Designing a minibinder against a stage 0 sporulation protein A homolog

The target is a stage 0 sporulation protein A homolog from the Terrabacteria group, or possibly one domain of it: MIRIVLADDHTIVRNALKMLLNHQPDIEVVGTAADSQEAYEVVSRLKPDIVMLDISMPPGESGVIAAGRIHSDFPEVKIIMLTMHADKEYLLYTVQNGVSGYLLKNVPEEELIEAVHTVYAGSDYISKEMVPHLVDGFVNRHEEGKSGYLTLRERELEVLTLIARGYGNKEIGEKLFISVKTVESYRAKIMNKLGLRTRAELVDYALKKKLLQ

The starting design is a minibinder of 65 residues: GEAEKQRQLRELAREERRVLQPLYATMERLVKMGGEALDDVLAVYAIWQRKQKGFDKRFAEIRAQ

In silico complex, binder last:
């Protein structure tokens, strides 16, 4: 018996999917959730074989965040993402971070059931309509990283290099003879040019760039 | 009739998934390797596209019966 938790914020969609899955003799929906916090709690309590998780639960990062937490805390639980449309921004990230399946909600019942069996058996699954969006996302990330790095000015490259060496803002300021506030300004400029949103992403980028040299 | 057409479409869809999913698995592994694999991802994607278009033609032929 394949035990599934189904998480979707649209009650009608959630109920329809539950009926389709429960009609199968070897599949049981053992729990449901309407948001990502509830999804995590239900998965923690029930320890299903698979969680089917709406990627577009509001805000968009909430479904992606829940997938990440579930994968980290319950690695034996397989994750299938469901979506009404292919969302380029999250598809690549979730593929790289342990999601086992990707389906459009409008796939035929037979494909939904096949995906469940495929993922339960340990293989990854994707709806064919999403493959071009995965490739586009990969190309776009590659072009943005390449272009963004090349737009860094000499001083910005010096700051990025010192970040990669593990220096904090005070140490960078001392080495470059600038204030900590000026270092923070350079870090913000670098983040903007590279399309990064957090200091942790900047540090990760700097380290990865150094390792790829 | 219509029942046989639907059976043929279902069987073709199963065959399509059997052919395309391993190509996706290869692309997925390459995407996880990062930017160094761009040319390899695109090469596998071209193969995926050719196979997918072949299946589209076969679907259209069955639907037109």
């Amino acid at each position: 018996m394949i035990r599934i938790v189904l998480a979707d914020d649209h009650t009608i969609v959630r109920n329809a999917l539950k009926m389709l899955l429960n009609h199968q003799p070897d599949i049981e929906v053992v729990g449901t959730a309407a948001d990502s916090q509830e999804a995590y709690e239900v998965v923690s309590r029930l320890k299903p074989d698979i969680v089917m998780l709406d990627i577009s639960m509001p805000p968009g990062e909430s479904g992606v965040i829940a997938a990440g937490r579930i994968h980290s805390d319950f690695p034996e639980v397989k994750i299938i993402m469901l979506t009404m449309h292919a969302d380029k921004e999250y598809l690549l990230y979730t593929v790289q971070n342990g999601v086992s399946g990707y389906l459009l909600k409008n796939v035929p019942e037979e494909e939904l059931i096949e995906a469940v069996h495929t993922v339960y058996a340990g293989s990854d699954y994707i709806s064919k309509e999403m493959v071009p969006h995965l490739v586009d996302g990969f190309v776009n990330r590659h072009e943005e990283g390449k272009s963004g790095y090349l737009t860094l000015r000499e001083r910005e490259l010096e700051v990025l290099t010192l970040i990669a060496r593990g220096y904090g803002n005070k140490e960078i300021g001392e080495k470059l003879f600038i204030s900590v506030k000026t270092v923070e300004s350079y870090r913000a400029k670098i983040m903007n040019k590279l399309g990064l949103r957090t200091r942790a992403e900047l540090v990760d980028y700097a380290l990865k760039k150094k390792l790829l040299q | 009739g219509e029942a046989e057409k639907q059976r043929q479409l279902r069987e073709l869809a199963r065959e399509e998934r059997r052919v395309l999913q391993p190509l996706y698995a290869t692309m997925e592994r390459l995407v996880k390797m990062g930017g160094e694999a761009l040319d390899d991802v695109l090469a596998v994607y071209a193969i995926w596209q050719r196979k997918q278009k072949g299946f589209d033609k076969r679907f259209a032929e069955i639907r037109a019966q």

The site on the target has a polar side and a more hydrophobic side. The polar side includes Glu110, Glu111, Glu114 and Lys128, all in helices. The other includes Val95, Val131, Pro132, Leu134, Val135, Phe138 and Val139, also in helices. A target loop contributes Asp124, Tyr125 and Ile126, and the binder meets this surface with two helices.

All structures and binding outcomes here are computed predictions, and none has been measured. Each candidate is compared with the incumbent, the best design so far, and mutations always refer to the binder.

1. Is Y24M predicted to make the binder less effective? No, it is about equally effective. In helix 1, Tyr24 lies against the target's Asp124, Tyr125 and Ile126. Methionine keeps Ile126 and exchanges the others for Lys128 and Val131, while the binder's Glu28, Val31 and Val41 pick up contacts. The gains and losses may cancel, and the starting design remains the incumbent.

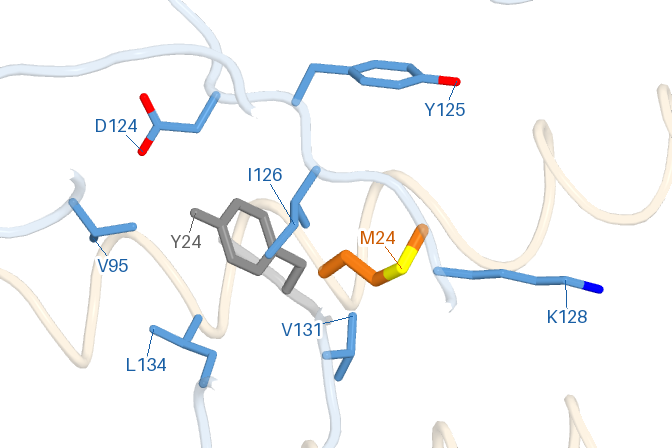
Y24M, with the old side chain in gray, the new one in orange, and target residues including Asp124, Tyr125, Ile126, Lys128 and Val131 in blue. Dashes in these pictures mark polar contacts in a single prediction; the text goes by what most predictions agree on, which may be fewer bonds.

2. What consequence does G34W have for predicted binding? It becomes far weaker. Gly34 sits in a binder loop and only grazes the target's Phe138. With tryptophan there, the binder cannot be placed reliably on the target. The loop may need a backbone shape that glycine allows, or it may lack room for a large ring.

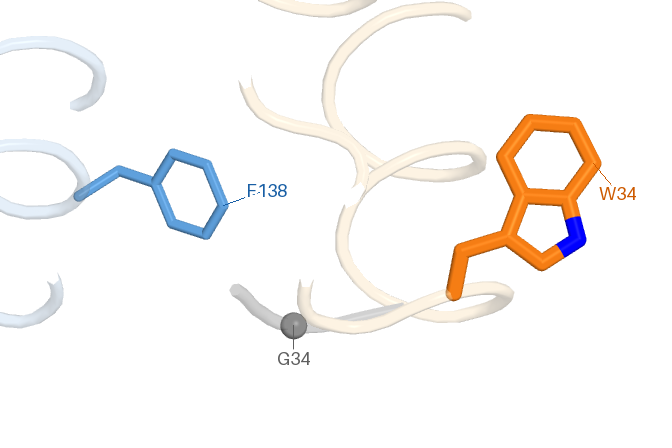
G34W, laid onto the earlier design's pose, beside the target's Phe138.

3. After R17L, how well is the binder expected to bind? Far less well than before. Arg17 in helix 1 rests against the target's Glu111 and Glu114 and forms a salt bridge with the latter. The leucine candidate has no dependable modelled position, plausibly because a hydrophobic side chain offers this acidic patch no complementary charge.

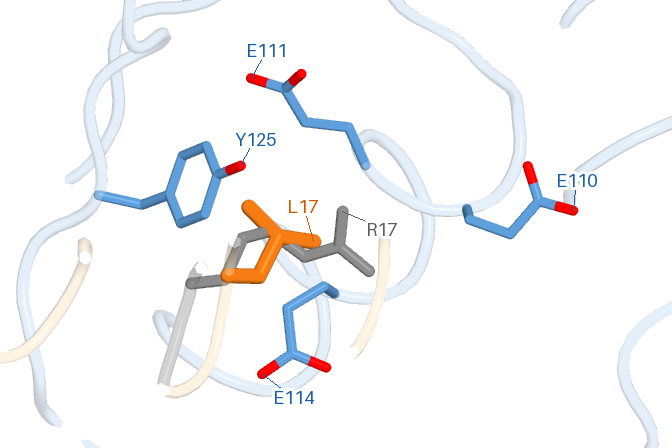
R17L with the target's Glu110, Glu111, Glu114 and Tyr125.

4. Does R17K show enhanced predicted affinity over the incumbent? No, it is diminished. Lysine keeps the salt bridge to the target's Glu114 but loses contact with Glu111, and the binder's Gln21 loses its hydrogen bond to the backbone of target Ile126. Taken with the leucine result, this suggests that positive charge helps and that arginine's longer reach and broader tip help further. Arg17 stays.

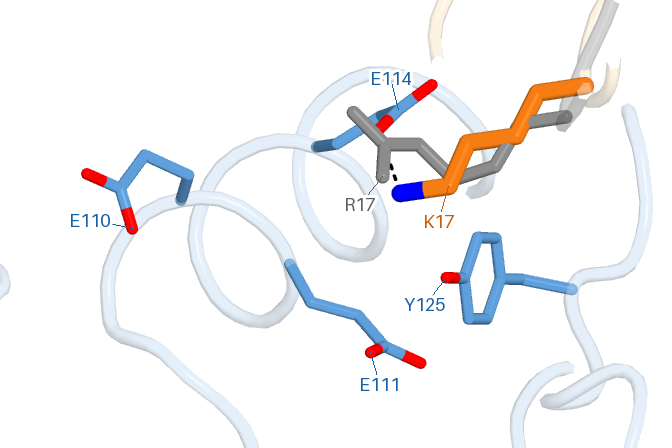
R17K with the target's Glu110, Glu111, Glu114 and Tyr125.

5. Is E16F expected to make the binder less effective? Yes, far less. Glu16 in helix 1 forms a salt bridge with the target's Lys128. Phenylalanine cannot pair with that charge, and no trustworthy arrangement of the complex emerges. The lost pairing is a likely cause, though the ring's bulk could contribute.

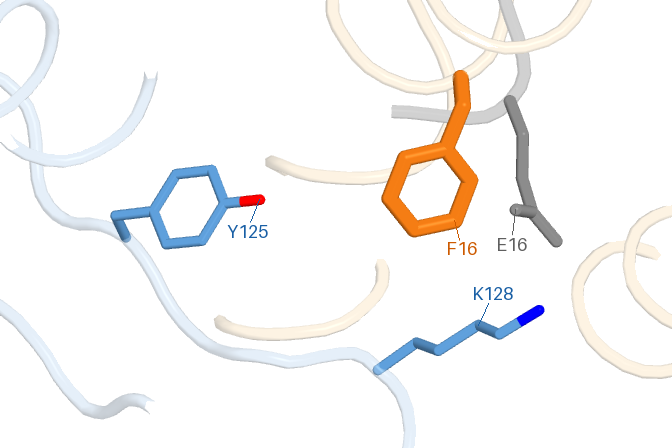
E16F, laid onto the earlier design's pose, with the target's Tyr125 and Lys128.

6. What does E28M do to predicted binding? It makes it stronger. Glu28 in helix 1 touches the target's Val95 and holds a negative charge close to the like charge of Asp124. Methionine keeps both neighbours and also reaches Ile126, so it probably relieves repulsion while adding hydrophobic contact. Elsewhere, the binder's Tyr24 and Val31 gain contacts, although Gln21 loses its hydrogen bond and Trp48 parts from target Lys128. This candidate becomes the incumbent.

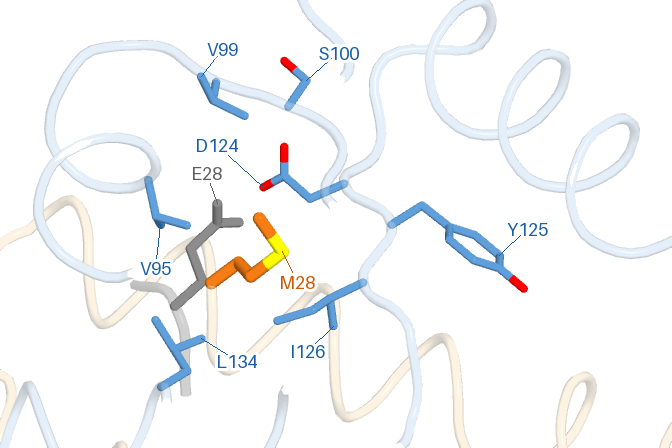
E28M with target residues including Val95, Asp124 and Ile126.

7. With K32R added, how well is the binder expected to bind? About as well as before. Lys32 in helix 1 already touches the target's Val95, hydrogen-bonds to the backbone of Val99 and forms a salt bridge with Asp124. Arginine does the same and adds a hydrogen bond to the Val95 backbone, while the binder's Gln21 slips off target Tyr125. Either positive side chain seems to serve, and Lys32 stays.

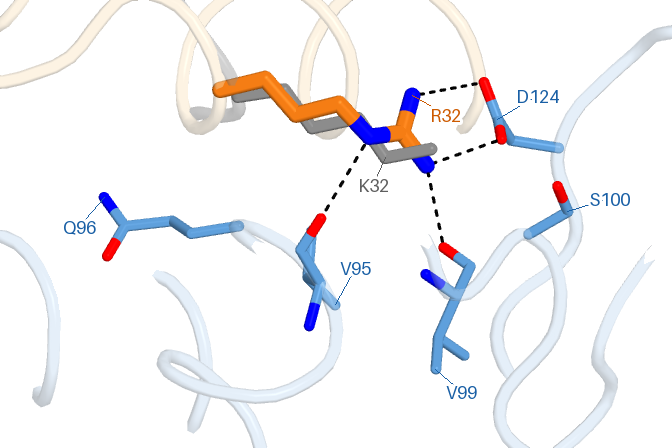
K32R with target residues including Val95, Val99 and Asp124.

8. Does Y24T show enhanced predicted affinity over the incumbent? Yes, greatly enhanced. In the incumbent, Tyr24 lies against the target's Ile126, Lys128 and Val131. The smaller threonine keeps only Ile126 and Val131, but the binder's Met28 now reaches target Tyr125, and its Trp48 regains target Lys128. Removing bulk may let the helices seat better, which the long methionine tried on the starting design may not have allowed. Thr24 is carried forward with Met28.

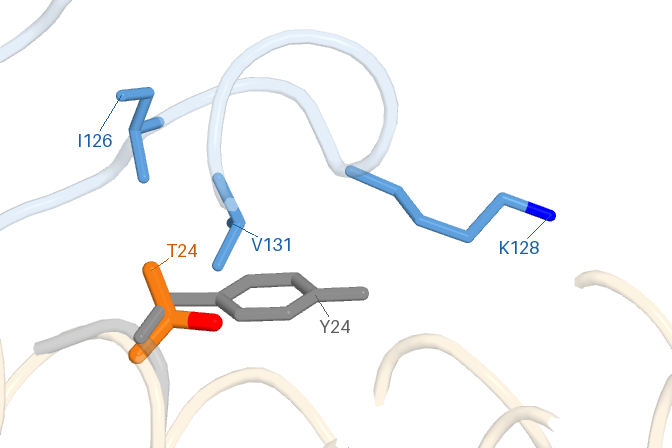
Y24T with the target's Ile126, Lys128 and Val131.

9. Is E16D predicted to make the binder less effective? No, it is about equally effective. Aspartate is shorter than glutamate but keeps the contact and salt bridge with the target's Lys128. Set beside E16F, this suggests that negative charge matters more here than exact length. Glu16 stays.

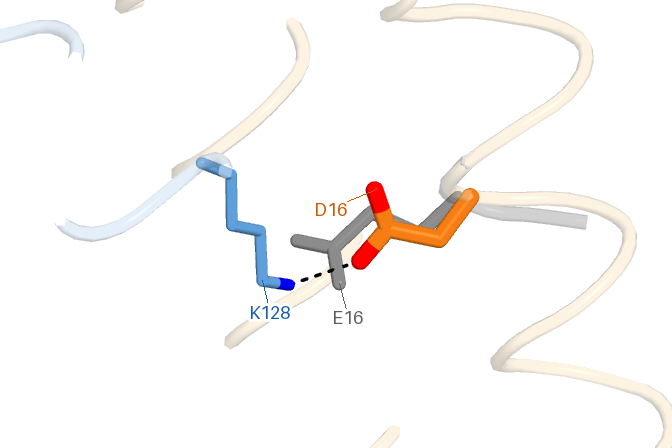
E16D with the target's Lys128.

10. What consequence does Y45W have for predicted binding? Essentially none. Tyr45 in helix 2 covers the target's Val131, Pro132 and Val135, and tryptophan covers the same residues. Meanwhile the binder's Met27 and Val41 lose touch with Val131 and Val135, respectively. The larger ring seems to add no net benefit, and Tyr45 stays.

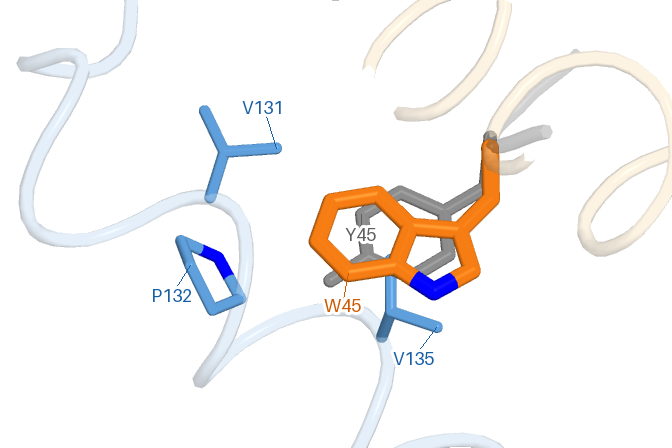
Y45W with the target's Val131, Pro132 and Val135.

11. After Q52A, how well is the binder expected to bind? About as well as before. Gln52 in helix 2 only brushes the target's Lys128, as does alanine. A salt bridge appears between the binder's Asp56 and that lysine without a clear gain. Position 52 looks peripheral, and the incumbent stands.

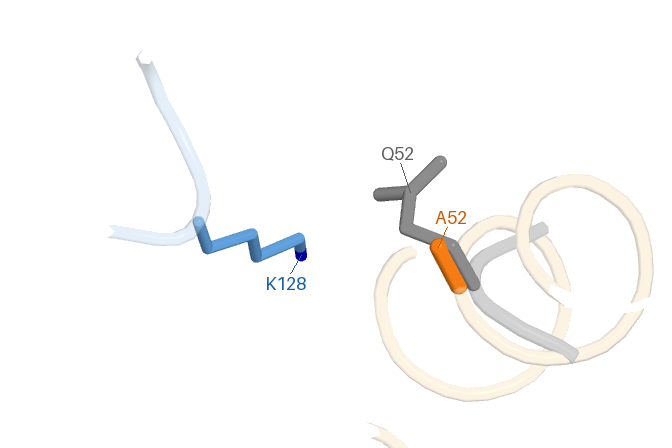
Q52A with the target's Lys128.

12. Does Q21M raise predicted affinity above the incumbent's? No, the two are comparable. Gln21 in helix 1 leans on the target's Tyr125, and methionine does likewise. The glutamine's hydrogen bond to target Ile126 is already absent in the incumbent, which may be why losing the amide costs little. Gln21 stays.

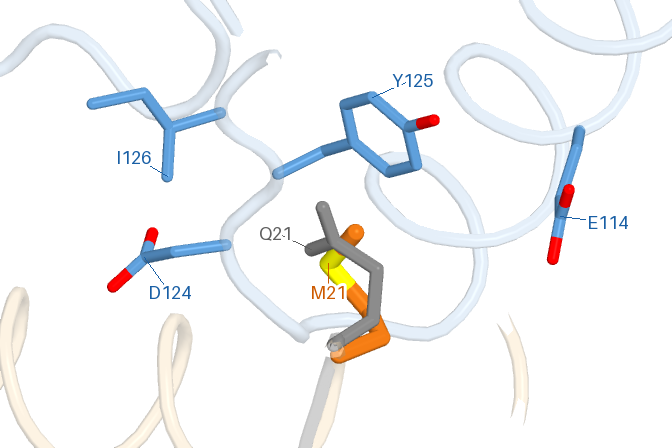
Q21M with the target's Glu114, Asp124, Tyr125 and Ile126.

13. Is V31I expected to weaken binding? No, it stays about level. Val31 in helix 1 nestles among the target's Gln96, Leu134 and Phe138, and its backbone hydrogen-bonds to Gln96. Isoleucine preserves all of this, while the binder's Met27 loses target Val131 and its Met28 loses target Tyr125. The extra carbon appears to be tolerated but finds no new partner, and Val31 stays.

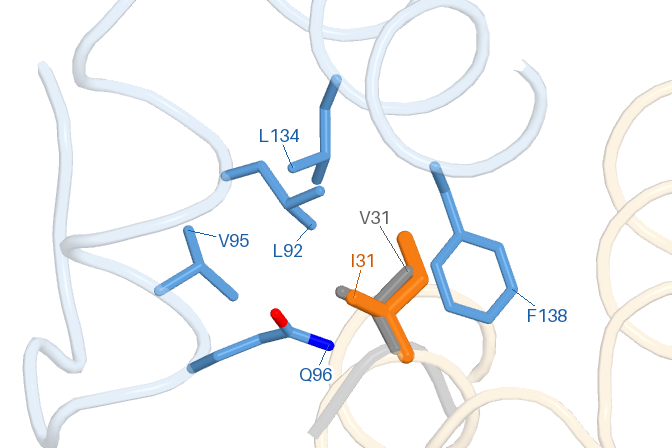
V31I with target residues including Gln96, Leu134 and Phe138.

14. How does L38F affect predicted binding? It is about unchanged. Leu38 in helix 2 meets the target's Phe138 and Val139, and phenylalanine extends to His142 as well. Leucine may already supply most of the useful hydrophobic cover, and it is retained.

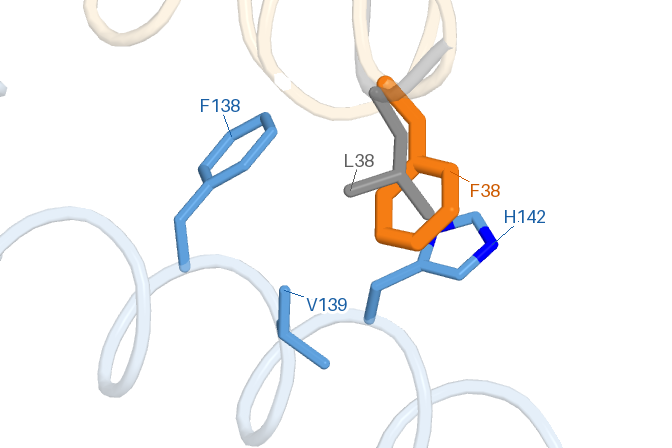
L38F with the target's Phe138, Val139 and His142.

15. After Y45E, how well is the binder expected to bind? Less well than before. Where tyrosine spans the target's Val131, Pro132 and Val135, glutamate touches only Val135. Since tryptophan is tolerated, this nonpolar patch probably prefers a broad ring to a smaller, charged side chain. Tyr45 stays.

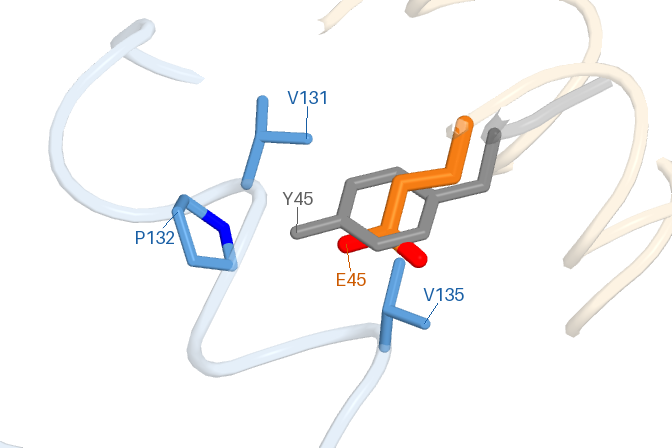
Y45E with the target's Val131, Pro132 and Val135.

16. Does Q49K show enhanced predicted affinity over the incumbent? No, it is comparable. Neither glutamine nor lysine at this helix 2 position makes lasting contact with the target, so the new charge presumably has no partner there. The binder's Arg14 loses its close fit against target Glu110 at no evident cost, and the incumbent stands.

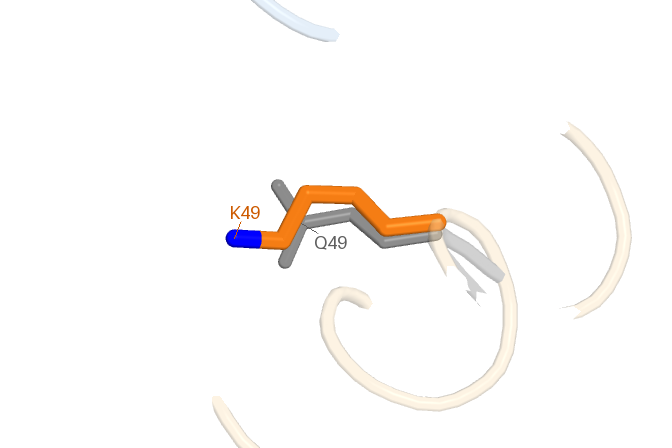
Q49K, with no target residue close enough to be drawn.

17. Is T24A predicted to make the binder less effective? No, it becomes more effective. Thr24 presses against the target's Ile126 and Val131, whereas alanine scarcely reaches them. No contact is gained elsewhere, so the contacts alone do not explain the improvement. It does fit the idea that this position has little room, since tyrosine and methionine fare alike, threonine far better and alanine better still. Ala24 is kept.

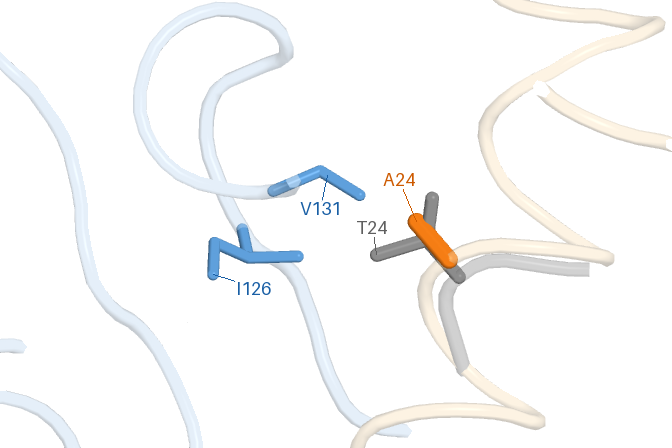
T24A with the target's Ile126 and Val131.

The best design overall carries Y24A+E28M and is predicted to bind far better than the start: GEAEKQRQLRELAREERRVLQPLAATMMRLVKMGGEALDDVLAVYAIWQRKQKGFDKRFAEIRAQ

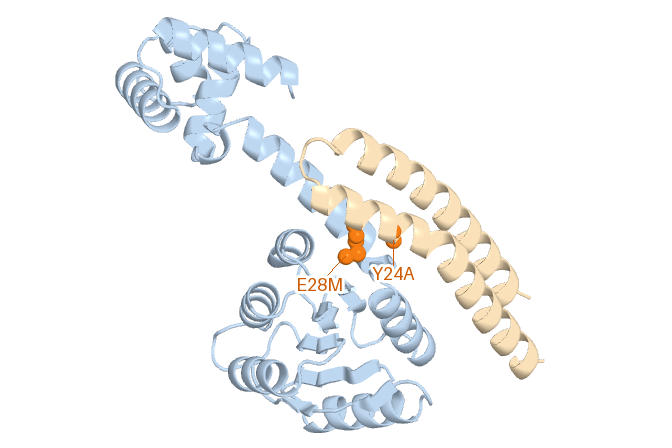
The whole final complex, with the target in pale blue, the binder in pale orange and the side chains that differ from the start as orange spheres.

Against this target, the predictions favor a small side chain at binder position 24, facing the target's Ile126 and Val131. At position 28 they favor an uncharged, hydrophobic one such as methionine, beside the target's Val95, Asp124 and Ile126. They also favor complementary charges along helix 1: glutamate or aspartate at 16 for target Lys128, arginine at 17 for the acidic patch around target Glu114, and lysine or arginine at 32 for target Asp124.

On the hydrophobic side, the modelled interface rests on valine or isoleucine at binder position 31, leucine or phenylalanine at 38, and an aromatic ring at 45. The binder's Arg14, Met27, Val41 and Trp48 also contact the target, but no candidate varies them. Positions 21, 49 and 52 tolerate the mutations tried. The predictions disfavor bulk at 24, negative charge at 28 or 45, hydrophobic replacements for the charges at 16 and 17, lysine in place of Arg17, and tryptophan in place of the loop's Gly34.